# A nanobody against the helical face of sigma-70

A surface that mixes aliphatic side chains with long polar ones poses a double problem: a binder must cover the hydrocarbon without stranding the charged and amide groups beside it. The target here, a sequence from RNA polymerase subunit sigma-70, offers such a surface, largely on helices. Every structure below is computed, and each change in binding is a model's estimate of interface quality rather than a measurement.

Target sequence: MSQKDVKESLLEQLRLQGKTADFYGDLVEDYMHYWKLKKDLIQDIKKRGIRYEAMNGNGIKVEKTNESVQNLQKTTAIMLKILSDLGLRDQISNESEADGYL

Starting nanobody: QVQLQESGGGLVQAGGSLRLSCVASGRTFSDDFMVWFRQAPGKERKFVAAIYIGFLIYAESVKGRFTISRDNAKNTVHLQMNSLKPEDTAVYYCHSENYLQGLLYWGKGTQVTVSS

The predicted pose of the binder on its target:
Amino acid sequence: MSQKDVKESLLEQLRLQGKTADFYGDLVEDYMHYWKLKKDLIQDIKKRGIRYEAMNGNGIKVEKTNESVQNLQKTTAIMLKILSDLGLRDQISNESEADGYL
Amino acid sequence: QVQLQESGGGLVQAGGSLRLSCVASGRTFSDDFMVWFRQAPGKERKFVAAIYIGFLIYAESVKGRFTISRDNAKNTVHLQMNSLKPEDTAVYYCHSENYLQGLLYWGKGTQVTVSS
């Protein structure tokens, strides 16, 4: 599902519910920003993995979590909050648009 | 008490299939990043596959052969392993990560052995 398709789906659902105030459009834009960020975080995790080796302050190799994993969880939580604020969260979950989330 | 318990390992001939399960208990894991790792003897633990909500990530070496899935109602994660090769021989570990709550857990592992 493309970025344009996700945005148009959100706007259509808002229109069908009579939600036409400008702040709904602003929330959709915020959601689309996080949708892009989520996609980039997923690609970074695929490229670098969920762990990597680094040197600590003592010069010893340590395994560190790829911060994109934590950021992905934060981004997903924010996106779900936006859907809740739009009044769409339960409806989208029931429709199971998993590819749209990716 | 929070636990992750793997099952479904065993001995299988090359080209065969196994289905691993990881049953979680003690709390709900539906919001966790759930990961399969594997460790061959004498080697470092390596990433195999992960699932987070609706997205899936695979190591290149298993892409197209392995499928990760989750059943949130049963608090269970599965790894369907098809077209198994001797290089897939390892102990397979289930791992959960929730960085919003600072919670990370490891299972005890299940042995998978693929013979030629």

Numbering is sequential along each chain and follows no antibody scheme. Each step alters the working design, the best so far, and is compared with it.

## The aliphatic patch and the CDR3 edge

Step 1 combines F33Y, F55L and N98L. The binder's F33, in CDR1, rests on target I50 and V69; F55, in CDR2, covers target I42, L72 and L102; and N98, in CDR3, only grazes target Q73. The variant comes out behind in the prediction and has no reliable pose. The loss cannot be assigned to any one substitution.

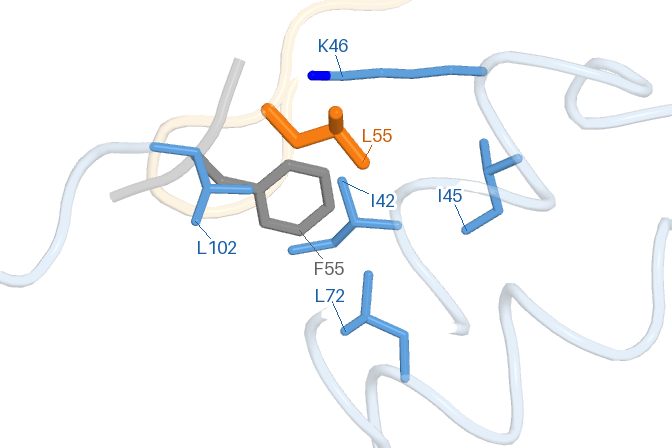
F55L beside target I42, L72 and L102, with the old side chain gray, the new one orange and target residues blue. In every panel, a dashed line is a polar contact in that particular model; the text counts only contacts that most of the models share.

Step 2 makes I57T in CDR2, where the isoleucine lies against target I45. This falls behind the starting design, with no dependable placement. Threonine keeps the branched shape but is shorter and carries a hydroxyl, probably a poor match for a hydrocarbon partner.

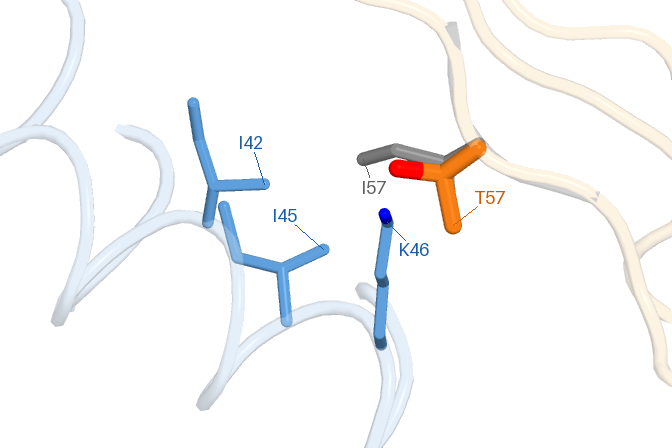
I57T near target I42, I45 and K46, with the variant laid onto the earlier pose.

In step 3, L100E replaces a CDR3 leucine that leans on target Q73 and K74. The prediction puts it behind and leaves the pose uncertain. Although glutamate might pair with the lysine, the leucine may be more useful covering the methylene stems of these polar residues.

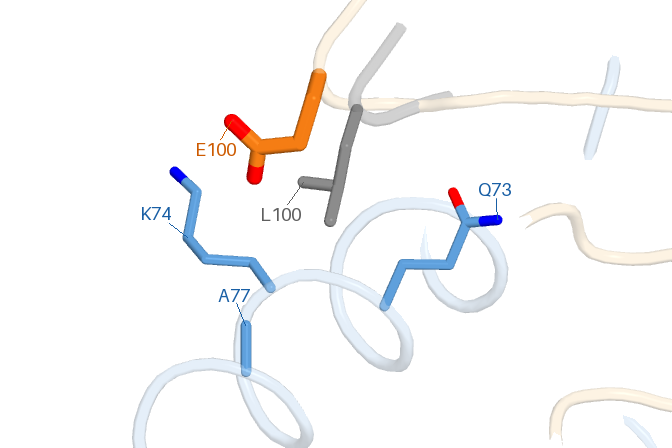
L100E with target Q73, K74 and A77.

Step 4 is Y99H. This CDR3 tyrosine hydrogen-bonds to target T65, lies across T65, V69 and Q70, and makes a backbone hydrogen bond with Q73. Histidine comes out ahead and enters the working design. It retains only the Q70 packing and the Q73 bond, so the contacts do not explain the gain; a smaller ring may simply fit this polar edge more easily.

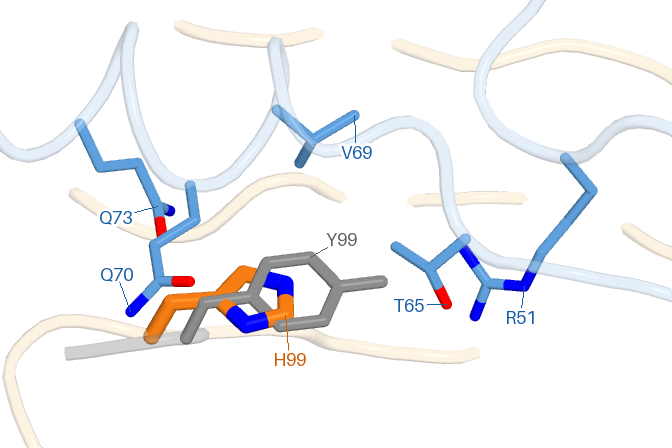
Y99H among target R51, T65, V69, Q70 and Q73.

## CDR1 and CDR2 around the target's Q73 helix

Step 5 tests D32L, at a CDR1 aspartate that just brushes target Q73. The variant lands far behind in the prediction and cannot be placed with confidence. So marginal a contact hardly accounts for this, and the aspartate may instead support the loop's shape or its exposure to water.

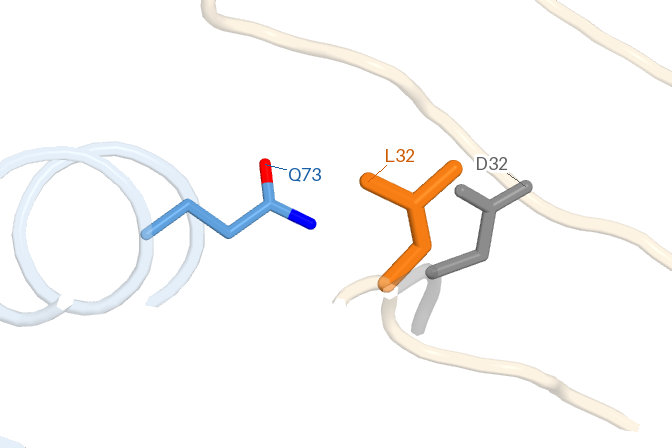
D32L near target Q73.

Y52F, F55V and E97N arrive together in step 6. In CDR2, Y52 meets target L72 and Q73, while F55 now spans target I42, I45, K46 and L72. In CDR3, E97 forms a salt bridge with target R51 and a backbone hydrogen bond with Q73. The set comes out far behind, without a trustworthy pose. Removing a hydroxyl, a large ring and a charge at once leaves several plausible causes.

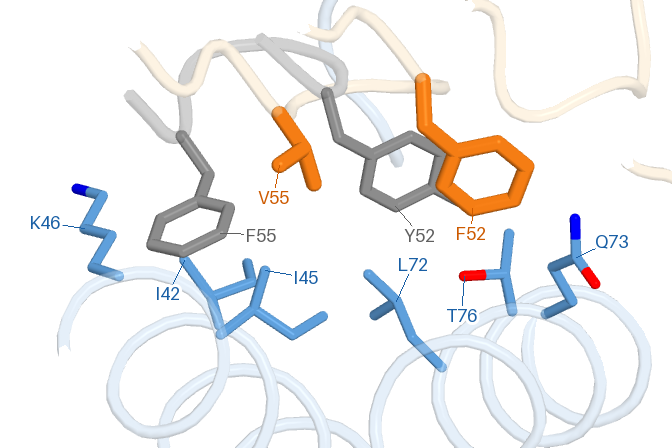
F55V and Y52F facing target I42, I45, K46, L72, Q73 and T76.

Step 7, Y52S, removes the binder's ring from target L72 and Q73 altogether. The prediction places it ahead, and it is carried forward. The pose shifts, with S52 making a backbone hydrogen bond with target N94. Binder R45 pairs with target E63, F47 reaches target L102, and I53 meets target T76. Meanwhile, binder V35, I57 and H95 lose their respective contacts with target I50, I45 and R51. The gain probably belongs to this new arrangement more than to serine itself.

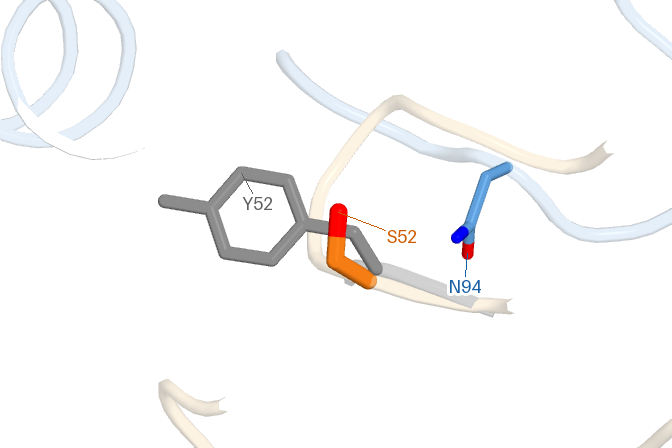
Y52S and target N94, with the old binder laid onto the new pose.

Step 8 introduces D31Y in CDR1, where the aspartate scarcely reaches target Q73. It comes out behind, so aspartate stays. The tyrosine finds target L80, but the nanobody moves again: its V35 and I57 regain target I50 and I45, while its R45 salt bridge and the contact of F47 with target L102 disappear. The new packing apparently does not repay the disturbance.

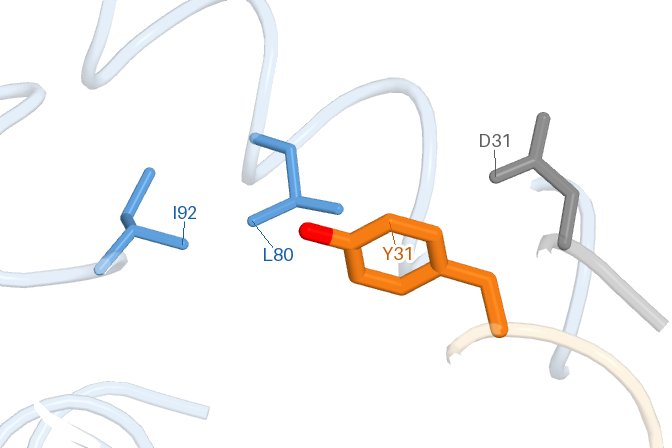
D31Y with target L80 and I92.

Step 9 takes F55L alone, at a ring now touching target I42, I45, L72 and D99. This variant also trails the working design in the prediction. Leucine holds only I42 and I45, and in the shifted pose binder G54 loses a backbone hydrogen bond with target K38. With serine at binder position 52, the larger ring may be needed to reach L72.

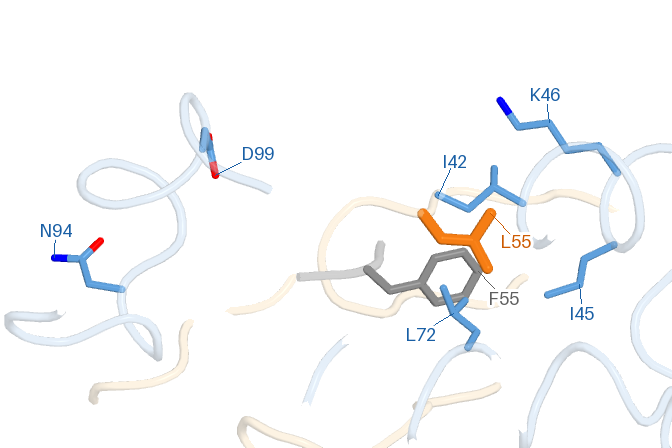
F55L among target I42, I45, K46, L72, N94 and D99.

## The turns and side chains of the binding loops

Step 10 makes N98D, at the CDR3 asparagine that skims target Q73. Despite the similar shape, the variant falls far behind, and no convincing complex emerges. The contacts offer little explanation, though the amide may help organize CDR3.

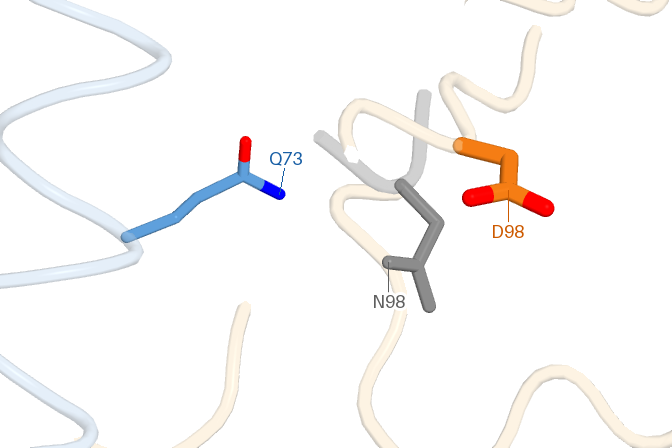
N98D beside target Q73.

In step 11, G54Q adds a side chain to the CDR2 glycine whose backbone hydrogen-bonds to target K38. The prediction leaves it far behind, with its position unresolved. Glycine may permit a backbone turn, or a close approach, that glutamine cannot.

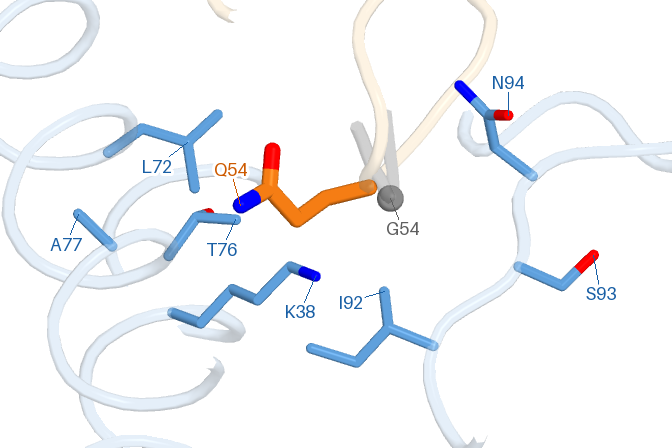
G54Q near target K38, L72, T76 and N94, with the variant laid onto the earlier pose.

Step 12 joins D31Y, S52Y and F55L. Beforehand, binder D31 grazes target Q73, S52 has its backbone bond with target N94, and F55 touches target I42, I45, L72 and D99. The combination comes out ahead and becomes the working design.

In the new pose, Y31 lies over target T76 and L80 and makes a backbone hydrogen bond with Q73. Y52 covers target L72 and Q73 and hydrogen-bonds to T76, while L55 sits against target I42, I45 and K46. Binder V35 and I57 return to target I50 and I45, and H99 gains a backbone bond with target Q70. The binder's R45 salt bridge goes, as does the like-charge approach of its E44 to target E53.

D31Y and F55L each lost ground alone, and S52Y alone would restore the design that step 7 surpassed. The substitutions therefore seem to depend on one another. Perhaps tyrosine's cover of target L72 lets a smaller residue serve at binder position 55.

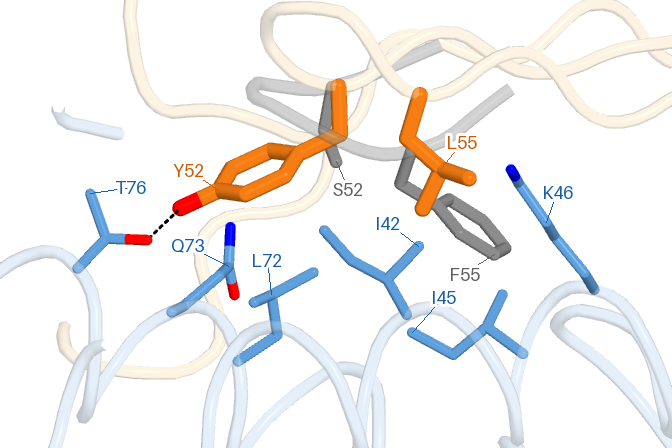
F55L and S52Y against target I42, I45, K46, L72, Q73 and T76, with the old binder laid onto the new pose.

## CDR3 and CDR1 near target R51 and Q73

Step 13 tries N98H, where the binder's asparagine still has only a glancing contact with target Q73. Histidine comes out far behind in the prediction. It finds no stable partner, the pose moves, and neighbouring H99 loses its backbone bond with target Q70. As with N98D, this suggests that asparagine helps shape the loop.

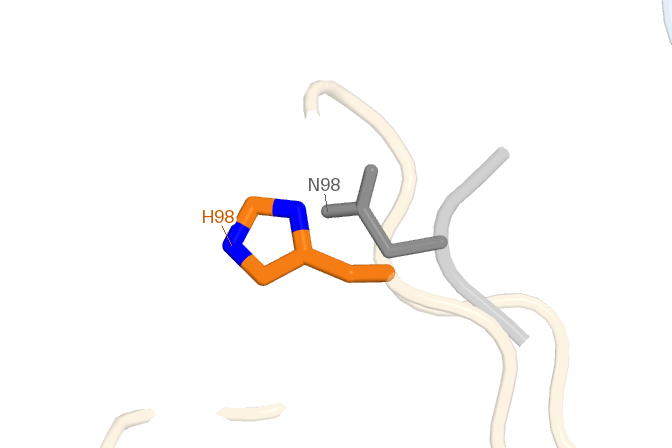
N98H, with the old binder laid onto the new pose and no target residue close enough to draw.

Step 14 groups F33L, E97L and N98G. Binder F33 now contacts target I50, V69, L72 and Q73, E97 keeps its links to target R51 and Q73, and N98 remains peripheral. The result is far behind, with no credible pose. Reduced packing, a lost salt bridge and a looser loop could each contribute.

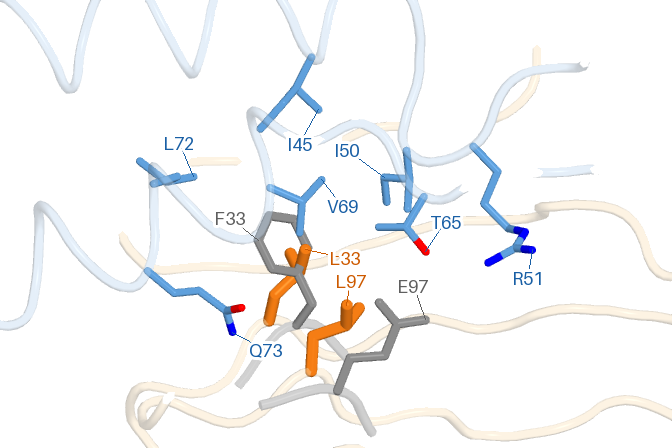
F33L and E97L among target I50, R51, V69, L72 and Q73.

Step 15 brings Y31V, F33R and L55P. Binder Y31 engages target Q73, T76 and L80, F33 occupies the patch around target I50 and V69, and L55 meets target I42, I45 and K46. The prediction puts this set far behind and settles on no clear placement. Valine's short reach, arginine's charge amid hydrocarbon and proline's constrained backbone are all suspects that this step cannot separate.

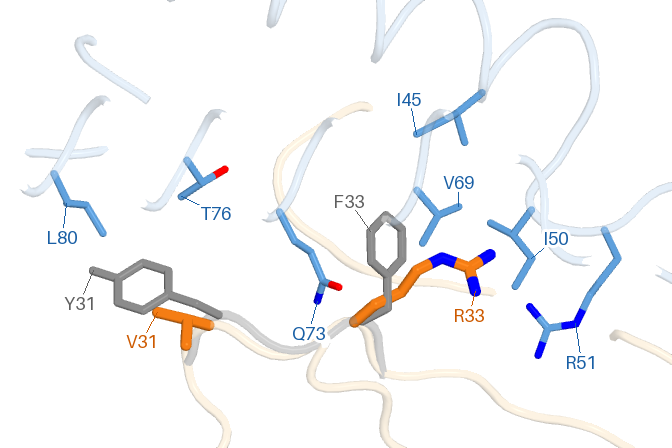
F33R and Y31V near target I50, R51, V69, Q73, T76 and L80, with the variant laid onto the earlier pose.

Step 16 is H99Y, replacing a histidine that touches target T65 and Q70 and makes backbone hydrogen bonds with Q70 and Q73. Tyrosine comes out behind, and histidine is retained. The larger ring recovers the T65 hydrogen bond and V69 packing, but the Q70 backbone bond is lost and binder F33 leaves target I50. As in step 4, tyrosine's wider reach brings no predicted advantage, possibly because it seats the loop less well.

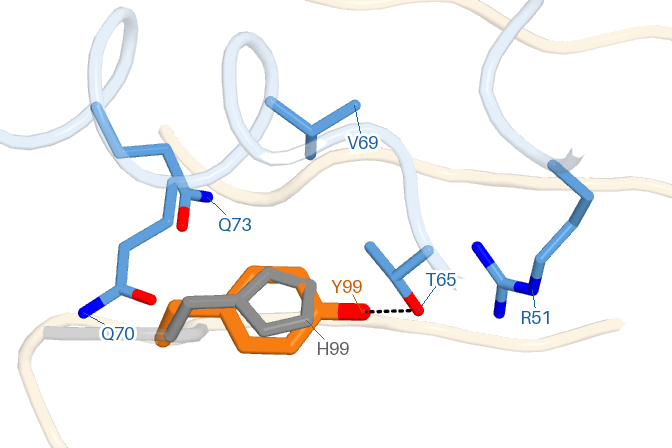
H99Y with target R51, T65, V69, Q70 and Q73.

## The interface as a whole

The best design is that of step 12, which differs from the start by D31Y, F55L and Y99H. It comes out far ahead of the starting nanobody in the prediction, although its modelled interface is only moderately confident.

Final nanobody: QVQLQESGGGLVQAGGSLRLSCVASGRTFSYDFMVWFRQAPGKERKFVAAIYIGLLIYAESVKGRFTISRDNAKNTVHLQMNSLKPEDTAVYYCHSENHLQGLLYWGKGTQVTVSS

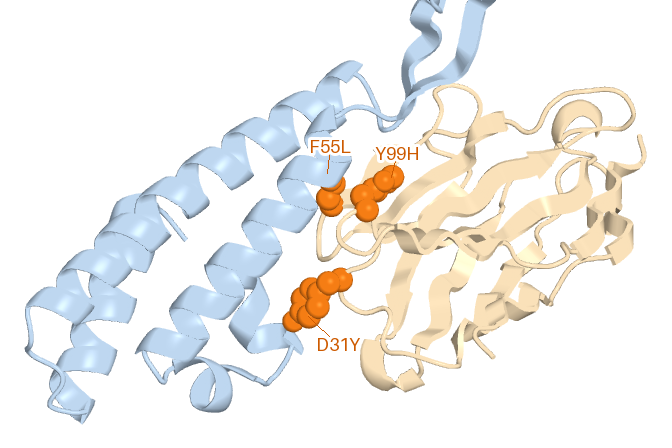
The final complex, with the target pale blue, the binder pale orange and side chains that differ from the start as orange spheres.

The predictions favor nonpolar cover for the target's aliphatic face. Binder L55 and I57 supply it over target I42, I45 and K46, while F33, V35 and F47 surround target I50. Along the helix bearing target L72, Q73, T76 and L80, they favor tyrosines at binder positions 31 and 52, which offer both ring surface and hydrogen bonding. Those tyrosines and L55 are best treated as a set.

At the polar edge, the favored design keeps binder E97 paired with target R51, though that salt bridge is never tested alone. Histidine is preferred to tyrosine at binder position 99, beside target Q70, and leucine to glutamate at position 100, against target Q73 and K74. The predictions argue against a small polar residue at binder position 57, and against treating the binder's D32, G54 and N98 as free to vary merely because they touch the target so little.